# Antibody Fv substitutions against a Butyricimonas metallohydrolase

The target was a D-Ala-D-Ala carboxypeptidase family metallohydrolase from Butyricimonas.

Target sequence: MRLSNNFKLEEFERSNTAGQLGIDNTAPREAIDNLSRLCTLLLQPLRDYYKTKIFINSGYRSPDLNTRIGGTPNSQHLRGQAADIRFTGMDTLPDVLKKYGVSFDQLIIYPTFVHLSYVSVKENRKQIIYK

Starting Fv, numbered sequentially along each chain: VH: QVQLQQSGPELVKPGASVKISCKASGYTFTGYYMSWVKQRPGEGPEWIGRIYPSLGVTSSTGKFKDKATLTADKSSNTAYIHLSSLTSEDSAVYFCARIEQPRGLDYWGQGTTLTVSS VL: DIQMTQSPASLSASVGEAVTITCRLSENVDYRLAWYQQKQGKSPQLLVYRASTLAEGVPSRFSGSGSGTQFSLKINSLQPEDFGTYYCQHYKNGPYTFGGGTKLEIK

Predicted structure:
């Protein structure tokens, strides 16, 4: 199922851990709607800006999967509002988001990937956290 | 309340260029794509392309790639379409329309009539 | 591009009648299909999104249905203000495309 020009639903549902543990990580309709917003209003514009592939390390997490990997009970991955991504040039992402006034909820910087989330234009916090 | 106010009608000669504006109010301009739609008399709407105003990234239908250039000015909350090398085939009403992913094209400008005549 | 075939191209009906307009697509768009009403000389207005959800303020005599490649707009108990042209449009991914339209005239 295609969510935007460069992103398919399957990329966000894919989990090696879920496969190894026999966990169904199929996104429900509400999560698909949220992923569609995340893709169309944030990931796709960023992909077009950087002109490089954005790899999805983790997207939707079912409640079972989230529990088994030690995720928080309120994780945005549970609702399809977030993705852990990597791409060439992602170290510049905090500056790009600030400079251009891009609407996003959270950007969390990890050593090898970033967590990026989207809720809505009104609810997005534009929060940047370094880990 | 969301409003999209377009510039007035244009009468131009073949070979000229024109720039049509769409001023947005009542919402966060940089939070949504803005699209442009062409409609010739007696015909259905034809989607031209879209712009993401914060990053300035665009995509358009291949037919319009060399005809239309989409830009946005974040400081004035205004999107623009620039049409070049005009012919009579470009005579149409041009609409801007906001893209809201769950709702499609949820708010439309009033339209701008372009007449290309010798 | 996703090709869209809208039928009928024109339709004449009396106040109080029900009409159905159909839209067929060359590709599956799931539920990402909208219907618009356009009055002569005006911009299109959103009636239905996600195939079956009425836009705010749209009367309940309008209903959308379908999924995938085939969709319908039904208008029950036509009113004089319902005349105009109706368009379907997909918004799955770019480029978005519109149907050719259905002109509805009230007898």
């Amino acid at each position: 199922m295609r969510l935007s020009n460069n992103f398919k639903l399957e990329e966000f549902e894919r989990s090696n851990t879920a496969g190894q543990l026999g966990i169904d990580n199929t996104a429900p309709r509400e999560a698909i709607d949220n992923l569609s917003r995340l893709c169309t209003l944030l990931l796709q514009p960023l992909r077009d800006y950087y002109k490089t592939k954005i790899f999805i390390n983790s997207g939707y997490r079912s409640p079972d999967l989230n529990t088994r990997i030690g995720g928080t009970p309120n994780s945005q991955h549970l609702r399809g509002q977030a993705a852990d991504i990597r791409f060439t040039g992602m170290d510049t992402l905090p500056d790009v988001l600030k400079k251009y006034g891009v609407s996003f909820d959270q950007l969390i910087i990890y050593p090898t990937f970033v967590h990026l989330s989207y809720v809505s234009v009104k609810e997005n916090r534009k929060q940047i956290i370094y880990k | 309340q969301v409003q999209l106010q377009q510039s007035g009608p244009e009468l131009v000669k073949p070979g000229a260029s024109v720039k049509i504006s769409c001023k947005a109010s009542g919402y966060t301009f940089t939070g949504y794509y803005m699209s442009w739609v062409k409609q010739r008399p007696g015909e259905g709407p034809e989607w031209i392309g879209r712009i993401y105003p914060s990053l300035g990234v665009t995509s358009s239908t291949g037919k319009f790639k060399d005809k239309a250039t989409l830009t946005a000015d974040k400081s004035s909350n205004t999107a623009y379409i620039h049409l070049s090398s005009l012919t009579s085939e470009d005579s149409a009403v041009y609409f801007c329309a906001r893209i809201e992913q769950p709702r499609g094209l949820d708010y439309w400008g009033q339209g701008t009539t372009l007449t290309v005549s010798s | 591009d996703i090709q869209m075939t809208q039928s009928p191209a024109s339709l004449s009906a009396s106040v109080g009648e029900a009409v159905t307009i159909t839209c067929r697509l060359s590709e599956n768009v799931d539920y990402r299909l909208a219907w618009y009403q356009q009055k002569q000389g005006k911009s299109p207005q959103l009636l239905v999104y996600r195939a079956s959800t009425l836009a705010e303020g749209v009367p309940s005599r309008f209903s959308g249905s379908g999924s995938g490649t085939q969709f319908s707009l039904k208008i029950n108990s036509l009113q004089p203000e319902d005349f105009g042209t109706y368009y379907c449009q997909h918004y799955k991914n770019g480029p978005y495309t519109f149907g050719g339209g259905t002109k509805l005239e009230i007898k």

All structures and binding outcomes here are computed predictions, with no experimental measurements behind them.

## Step 1: light Asn93Gln

Light Asn93, in CDR-L3, lay against target Arg2. Lengthening it to glutamine was predicted to be neutral, and the starting design remained the reference. Gln93 kept the same contact, so the longer amide apparently added little.

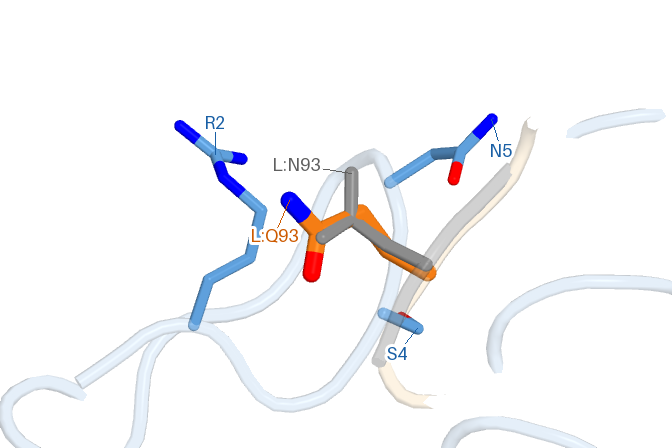
Light Asn93Gln near target Arg2, Ser4 and Asn5, with the old side chain gray, the new one orange and target residues blue. Each close-up shows one of several predicted models, with close polar atoms joined by dashes; the description keeps to bonds found in a majority of the models.

## Step 2: heavy Tyr52Trp, light Gly94Thr

Heavy Tyr52, in CDR-H2, touched target Leu41 and Pro45 and hydrogen-bonded to the Leu41 backbone. The backbone of light Gly94 bonded to target Asn5. The pair was computed to be highly unfavorable and was dropped. No reliable binding mode emerged. Tryptophan lacks the hydroxyl and threonine restricts the backbone, so either could have been responsible.

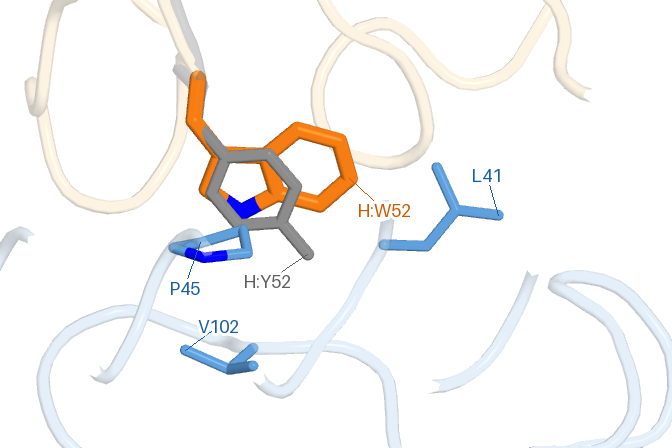
Heavy Tyr52Trp beside target Leu41, Pro45 and Val102.

## Step 3: heavy Val57Asn and Thr58Ile

In CDR-H2, heavy Val57 rested on target Pro45, Asp48 and Tyr49, while heavy Thr58 had no lasting contact. This variant badly underperformed the reference in silico and could not be placed with confidence. Polar asparagine may suit the proline and tyrosine rings poorly, though its effect was not isolated.

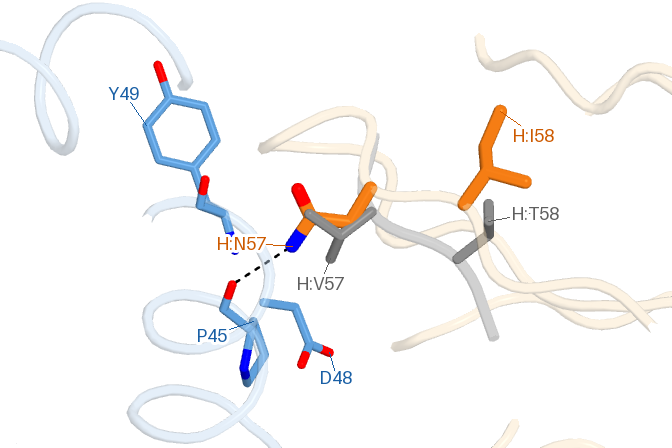
Heavy Val57Asn and Thr58Ile with target Pro45, Asp48 and Tyr49.

## Step 4: heavy Ser54Phe, light Arg50Gln

Heavy Ser54, in CDR-H2, touched target Val102. Light Arg50, in CDR-L2, formed a salt bridge with target Asp33 while lying near the like-charged Arg29. The substitutions were predicted to impair binding severely and were discarded. Without a dependable model of the complex, crowding by phenylalanine and loss of the salt bridge both remained possible causes.

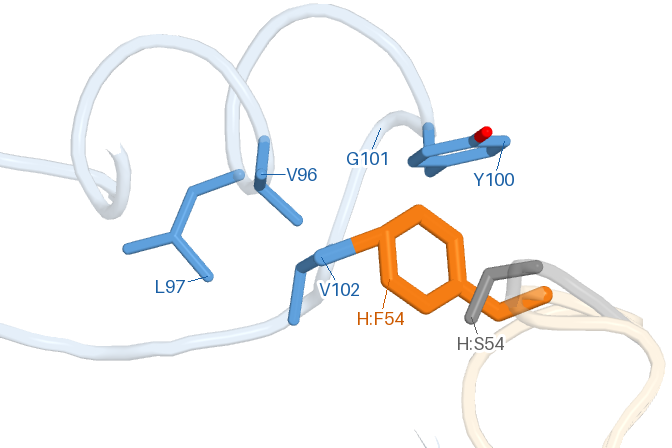
Heavy Ser54Phe near target Val96, Tyr100 and Val102.

## Step 5: heavy Ser54Ala and Gln101Asp

Heavy Ser54 sat against target Val102, and heavy Gln101, in CDR-H3, against target Thr40. Replacing both was computed to be favorable, and the variant became the reference. Ala54 kept its contact, while Asp101 hydrogen-bonded to target Ser36 and Thr40. A short carboxylate plausibly suits these hydroxyls, one helical turn apart, although alanine may also have helped.

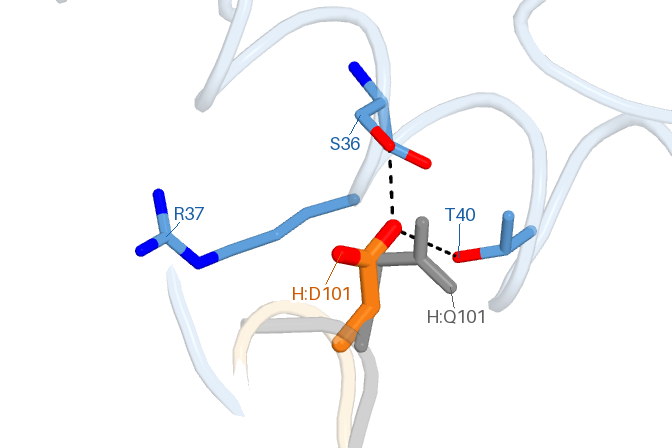
Heavy Gln101Asp with target Ser36, Arg37 and Thr40.

## Step 6: heavy Thr28Phe and Asp101Ser

Heavy Thr28, in CDR-H1, touched target Val121, and heavy Asp101 bonded to target Ser36 and Thr40. The combination was predicted to be strongly deleterious and was not kept. Phe28 reached target Ser103 as well as Val121. Ser101 kept the bond to Ser36 but lost that to Thr40, and heavy Ala54 left target Val102. Poorer hydrogen bonding or displacement by the bulky ring could explain the decline.

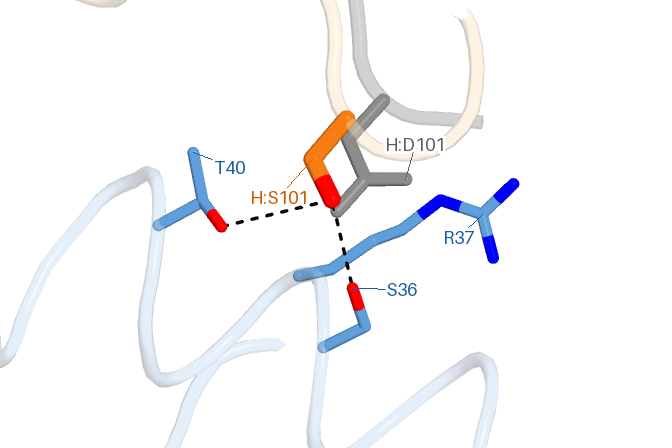
Heavy Asp101Ser beside target Ser36, Arg37 and Thr40.

## Step 7: light Lys92Tyr

Light Lys92, in CDR-L3, lay against target Arg2. Tyrosine here was predicted to improve binding and was carried into the reference. It maintained the packing and added a hydrogen bond to the Arg2 backbone. That bond, and the removal of a positive charge beside arginine, probably accounted for the gain.

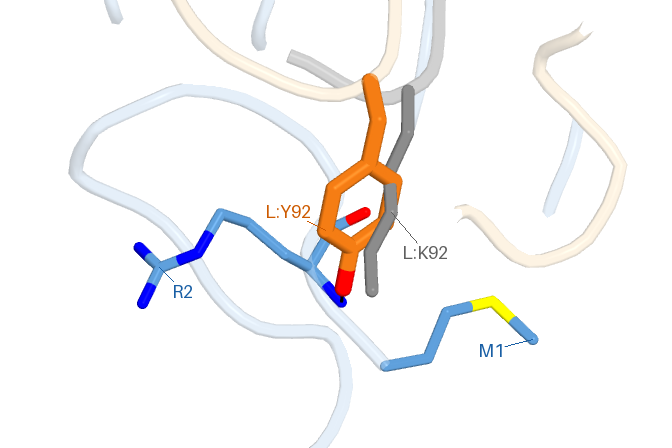
Light Lys92Tyr next to target Met1 and Arg2.

## Step 8: heavy Thr28Ser, Tyr33Ser and Leu55Glu, light Asn93Tyr

Heavy Thr28 touched target Val121, heavy Tyr33 met target Pro45, and light Asn93 contacted target Arg2 and Asn5. Heavy Leu55, in CDR-H2, nestled among target Pro45, Leu46, Tyr49, Tyr100 and Val102. The set was predicted to be very damaging, so the reference stood. No trustworthy complex was obtained. Placing glutamate's charge in a hydrophobic pocket was a likely cause, but could not be separated from the other changes.

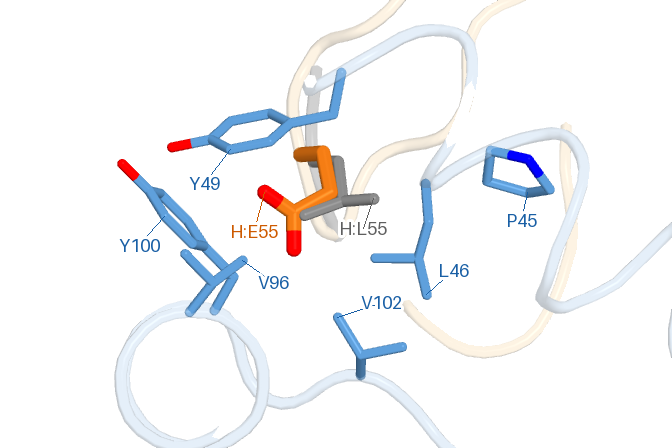
Heavy Leu55Glu, overlaid on the earlier design's pose, among target Pro45, Leu46, Tyr49, Tyr100 and Val102.

## Step 9: heavy Leu55Phe

Heavy Leu55, in that same pocket, was changed alone to phenylalanine. The variant underperformed in silico by a wide margin and was set aside. Phe55 retained leucine's partners and reached target Val96, and heavy Asp101 gained packing against target Ser36. However, heavy Ala54 lost target Val102, heavy Val57 lost target Pro45, and heavy framework Lys74 lost its hydrogen bond to the target Tyr100 backbone. The ring was probably too large, pushing its neighbors off the surface.

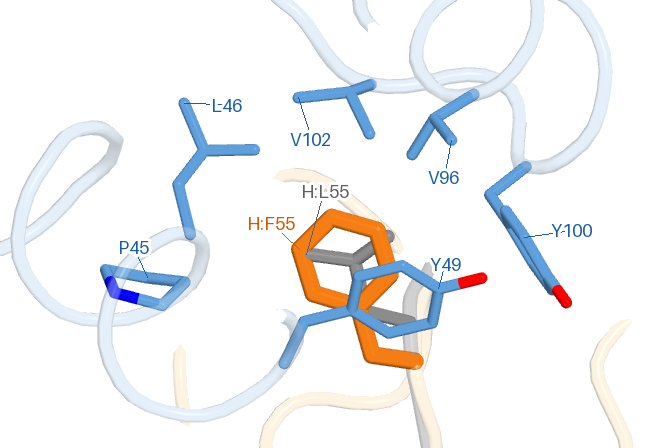
Heavy Leu55Phe among target Pro45, Leu46, Tyr49, Val96, Tyr100 and Val102.

## Step 10: heavy Tyr52Asn

Heavy Tyr52 still covered target Leu41 and Pro45 and bonded to the Leu41 backbone. Asparagine was computed to be unfavorable, and tyrosine stayed. Asn52 touched only Pro45, and heavy Asp101 lost its packing against target Thr40. Although able to donate a hydrogen bond, asparagine seemed too short to reach Leu41.

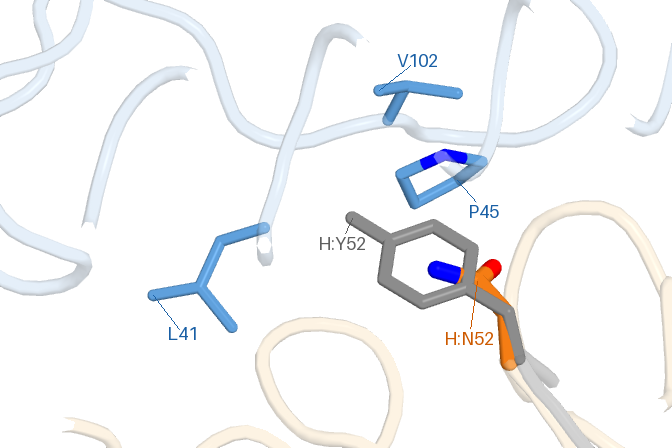
Heavy Tyr52Asn near target Leu41, Pro45 and Val102.

## Step 11: heavy Pro102Ser and Arg103Phe, light Arg32Lys and Asn93Tyr

In CDR-H3, heavy Pro102 only grazed target Arg37, and heavy Arg103 had no consistent partner. Light Arg32, in CDR-L1, hydrogen-bonded to target Ser36, and light Asn93 touched target Arg2 and Asn5. Together the substitutions were predicted to be beneficial, and all entered the reference.

Heavy Ser102 hydrogen-bonded to target Arg37, while heavy Phe103 stayed unengaged. Light Lys32 preserved the bond to target Ser36, and light Tyr93 spread across target Arg2, Ser4 and Asn5. Heavy Tyr33 also bonded to the target Thr40 backbone, and heavy Asp101 met target Arg37. The added polar contacts and broader aromatic surface may both have contributed.

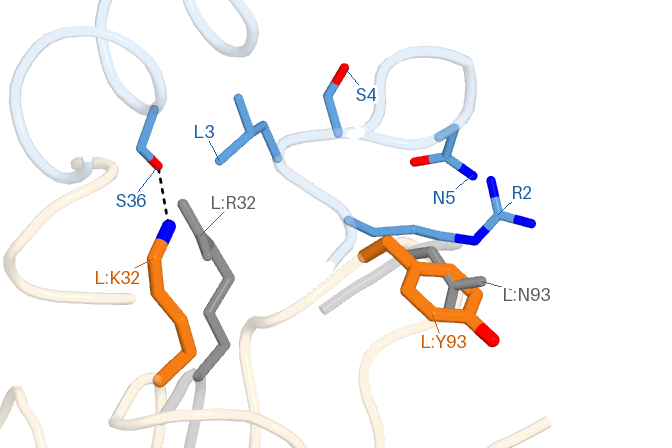
Light Asn93Tyr and Arg32Lys with target Arg2, Ser4, Asn5 and Ser36.

## Step 12: heavy Tyr52Val

Valine replaced heavy Tyr52, which contacted target Leu41 and Pro45. The change was predicted to impair binding and was not adopted. Val52 retained only Pro45. Heavy Tyr33 left target Thr40 to bond with the Leu41 backbone, and heavy Thr28 lost target Val121. Heavy Arg50 gained a salt bridge to target Asp48 and heavy Asp101 reached target Leu41, but these shifts apparently could not make up for the tyrosine.

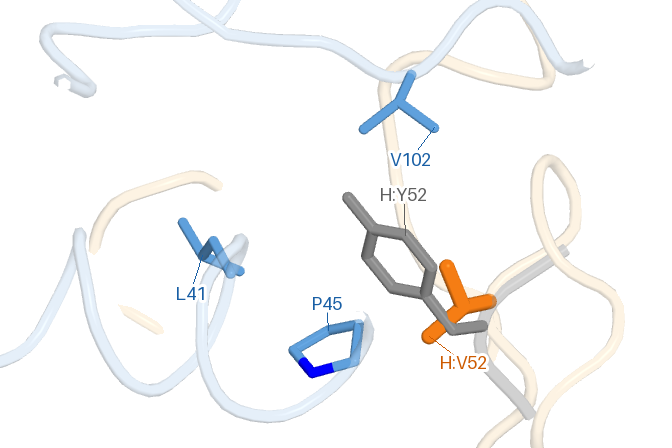
Heavy Tyr52Val beside target Leu41, Pro45 and Val102.

## Step 13: heavy Val57Gly

Heavy Val57 leaned on target Pro45, Asp48 and Tyr49. Removing its side chain was predicted to be deleterious, leaving the reference unchanged. Gly57 made no persistent contact, suggesting that valine supplied useful packing; glycine may also have loosened the loop.

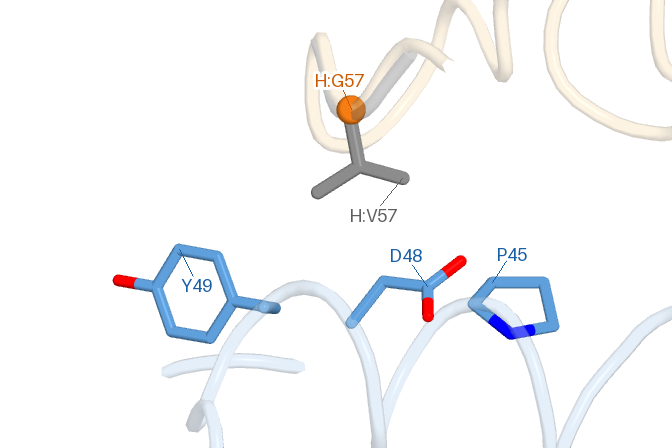
Heavy Val57Gly near target Pro45, Asp48 and Tyr49.

## Step 14: heavy Arg50Gln and Asp101Tyr, light Asp30Glu and Lys32Ser

Heavy Arg50 brushed target Asn5 and Gln44, and heavy Asp101 engaged target Ser36, Arg37 and Thr40. Light Asp30 touched target Met1 and formed a salt bridge with Arg29, while light Lys32 bonded to target Ser36. This design underperformed the reference in silico and was dropped.

Heavy Gln50 and light Ser32 found no stable partners. Heavy Tyr101 merely touched target Thr40, light Glu30 kept only target Met1, and light Tyr93 lost target Asn5. The lost polar interactions probably mattered, though no single substitution could be blamed.

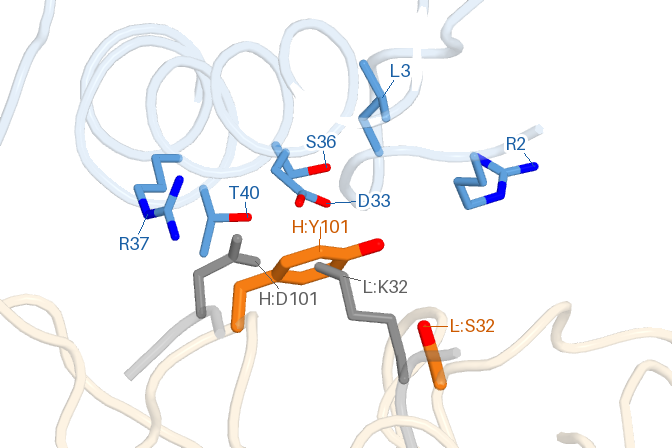
Heavy Asp101Tyr and light Lys32Ser with target Arg2, Asp33, Ser36, Arg37 and Thr40.

## Step 15: heavy Thr28Leu

Heavy Thr28 rested on target Val121. Leucine was predicted to be tolerated, with no clear gain, so the reference kept threonine. Leu28 touched the same residue, suggesting that extra hydrophobic bulk offered little here.

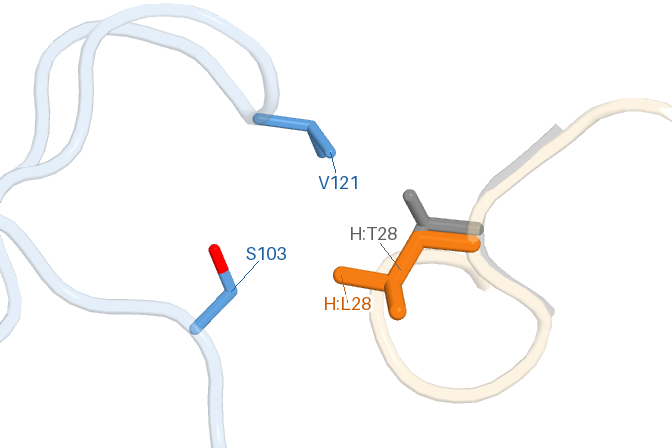
Heavy Thr28Leu near target Ser103 and Val121.

## The final design and what the target favors

The best design was the reference from step 11, computed to be far more favorable than the start. It carried heavy Ser54Ala, Gln101Asp, Pro102Ser and Arg103Phe, with light Arg32Lys, Lys92Tyr and Asn93Tyr.

Final sequence: VH: QVQLQQSGPELVKPGASVKISCKASGYTFTGYYMSWVKQRPGEGPEWIGRIYPALGVTSSTGKFKDKATLTADKSSNTAYIHLSSLTSEDSAVYFCARIEDSFGLDYWGQGTTLTVSS VL: DIQMTQSPASLSASVGEAVTITCRLSENVDYKLAWYQQKQGKSPQLLVYRASTLAEGVPSRFSGSGSGTQFSLKINSLQPEDFGTYYCQHYYYGPYTFGGGTKLEIK

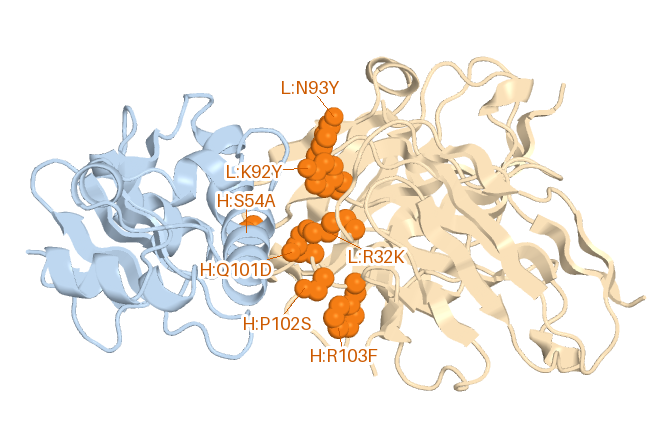
The final complex, with the target pale blue, the binder pale orange and side chains that differ from the start as orange spheres.

The predictions favored a closely fitted CDR-H2: heavy Tyr52 reaching the target Leu41 backbone, aliphatic heavy Leu55 in the hydrophobic pocket, heavy Val57 over target Pro45 and Tyr49, and probably a small residue at heavy 54. At the target's N-terminal loop they favored light Tyr92, the only gain traced to a single substitution, with light Tyr93 a possible contributor.

Along the target helix from Arg29 to Thr40, the favored designs offered polar partners: heavy Tyr33, Asp101 and Ser102 and light Lys32 for hydrogen bonds, and light Asp30 and Arg50 for salt bridges. These positions were only tested in combinations.

The predictions argued against phenylalanine at heavy 55, short side chains at heavy 52 and glycine at heavy 57. Less directly, they also argued against a charge in the hydrophobic pocket and against replacing heavy Asp101.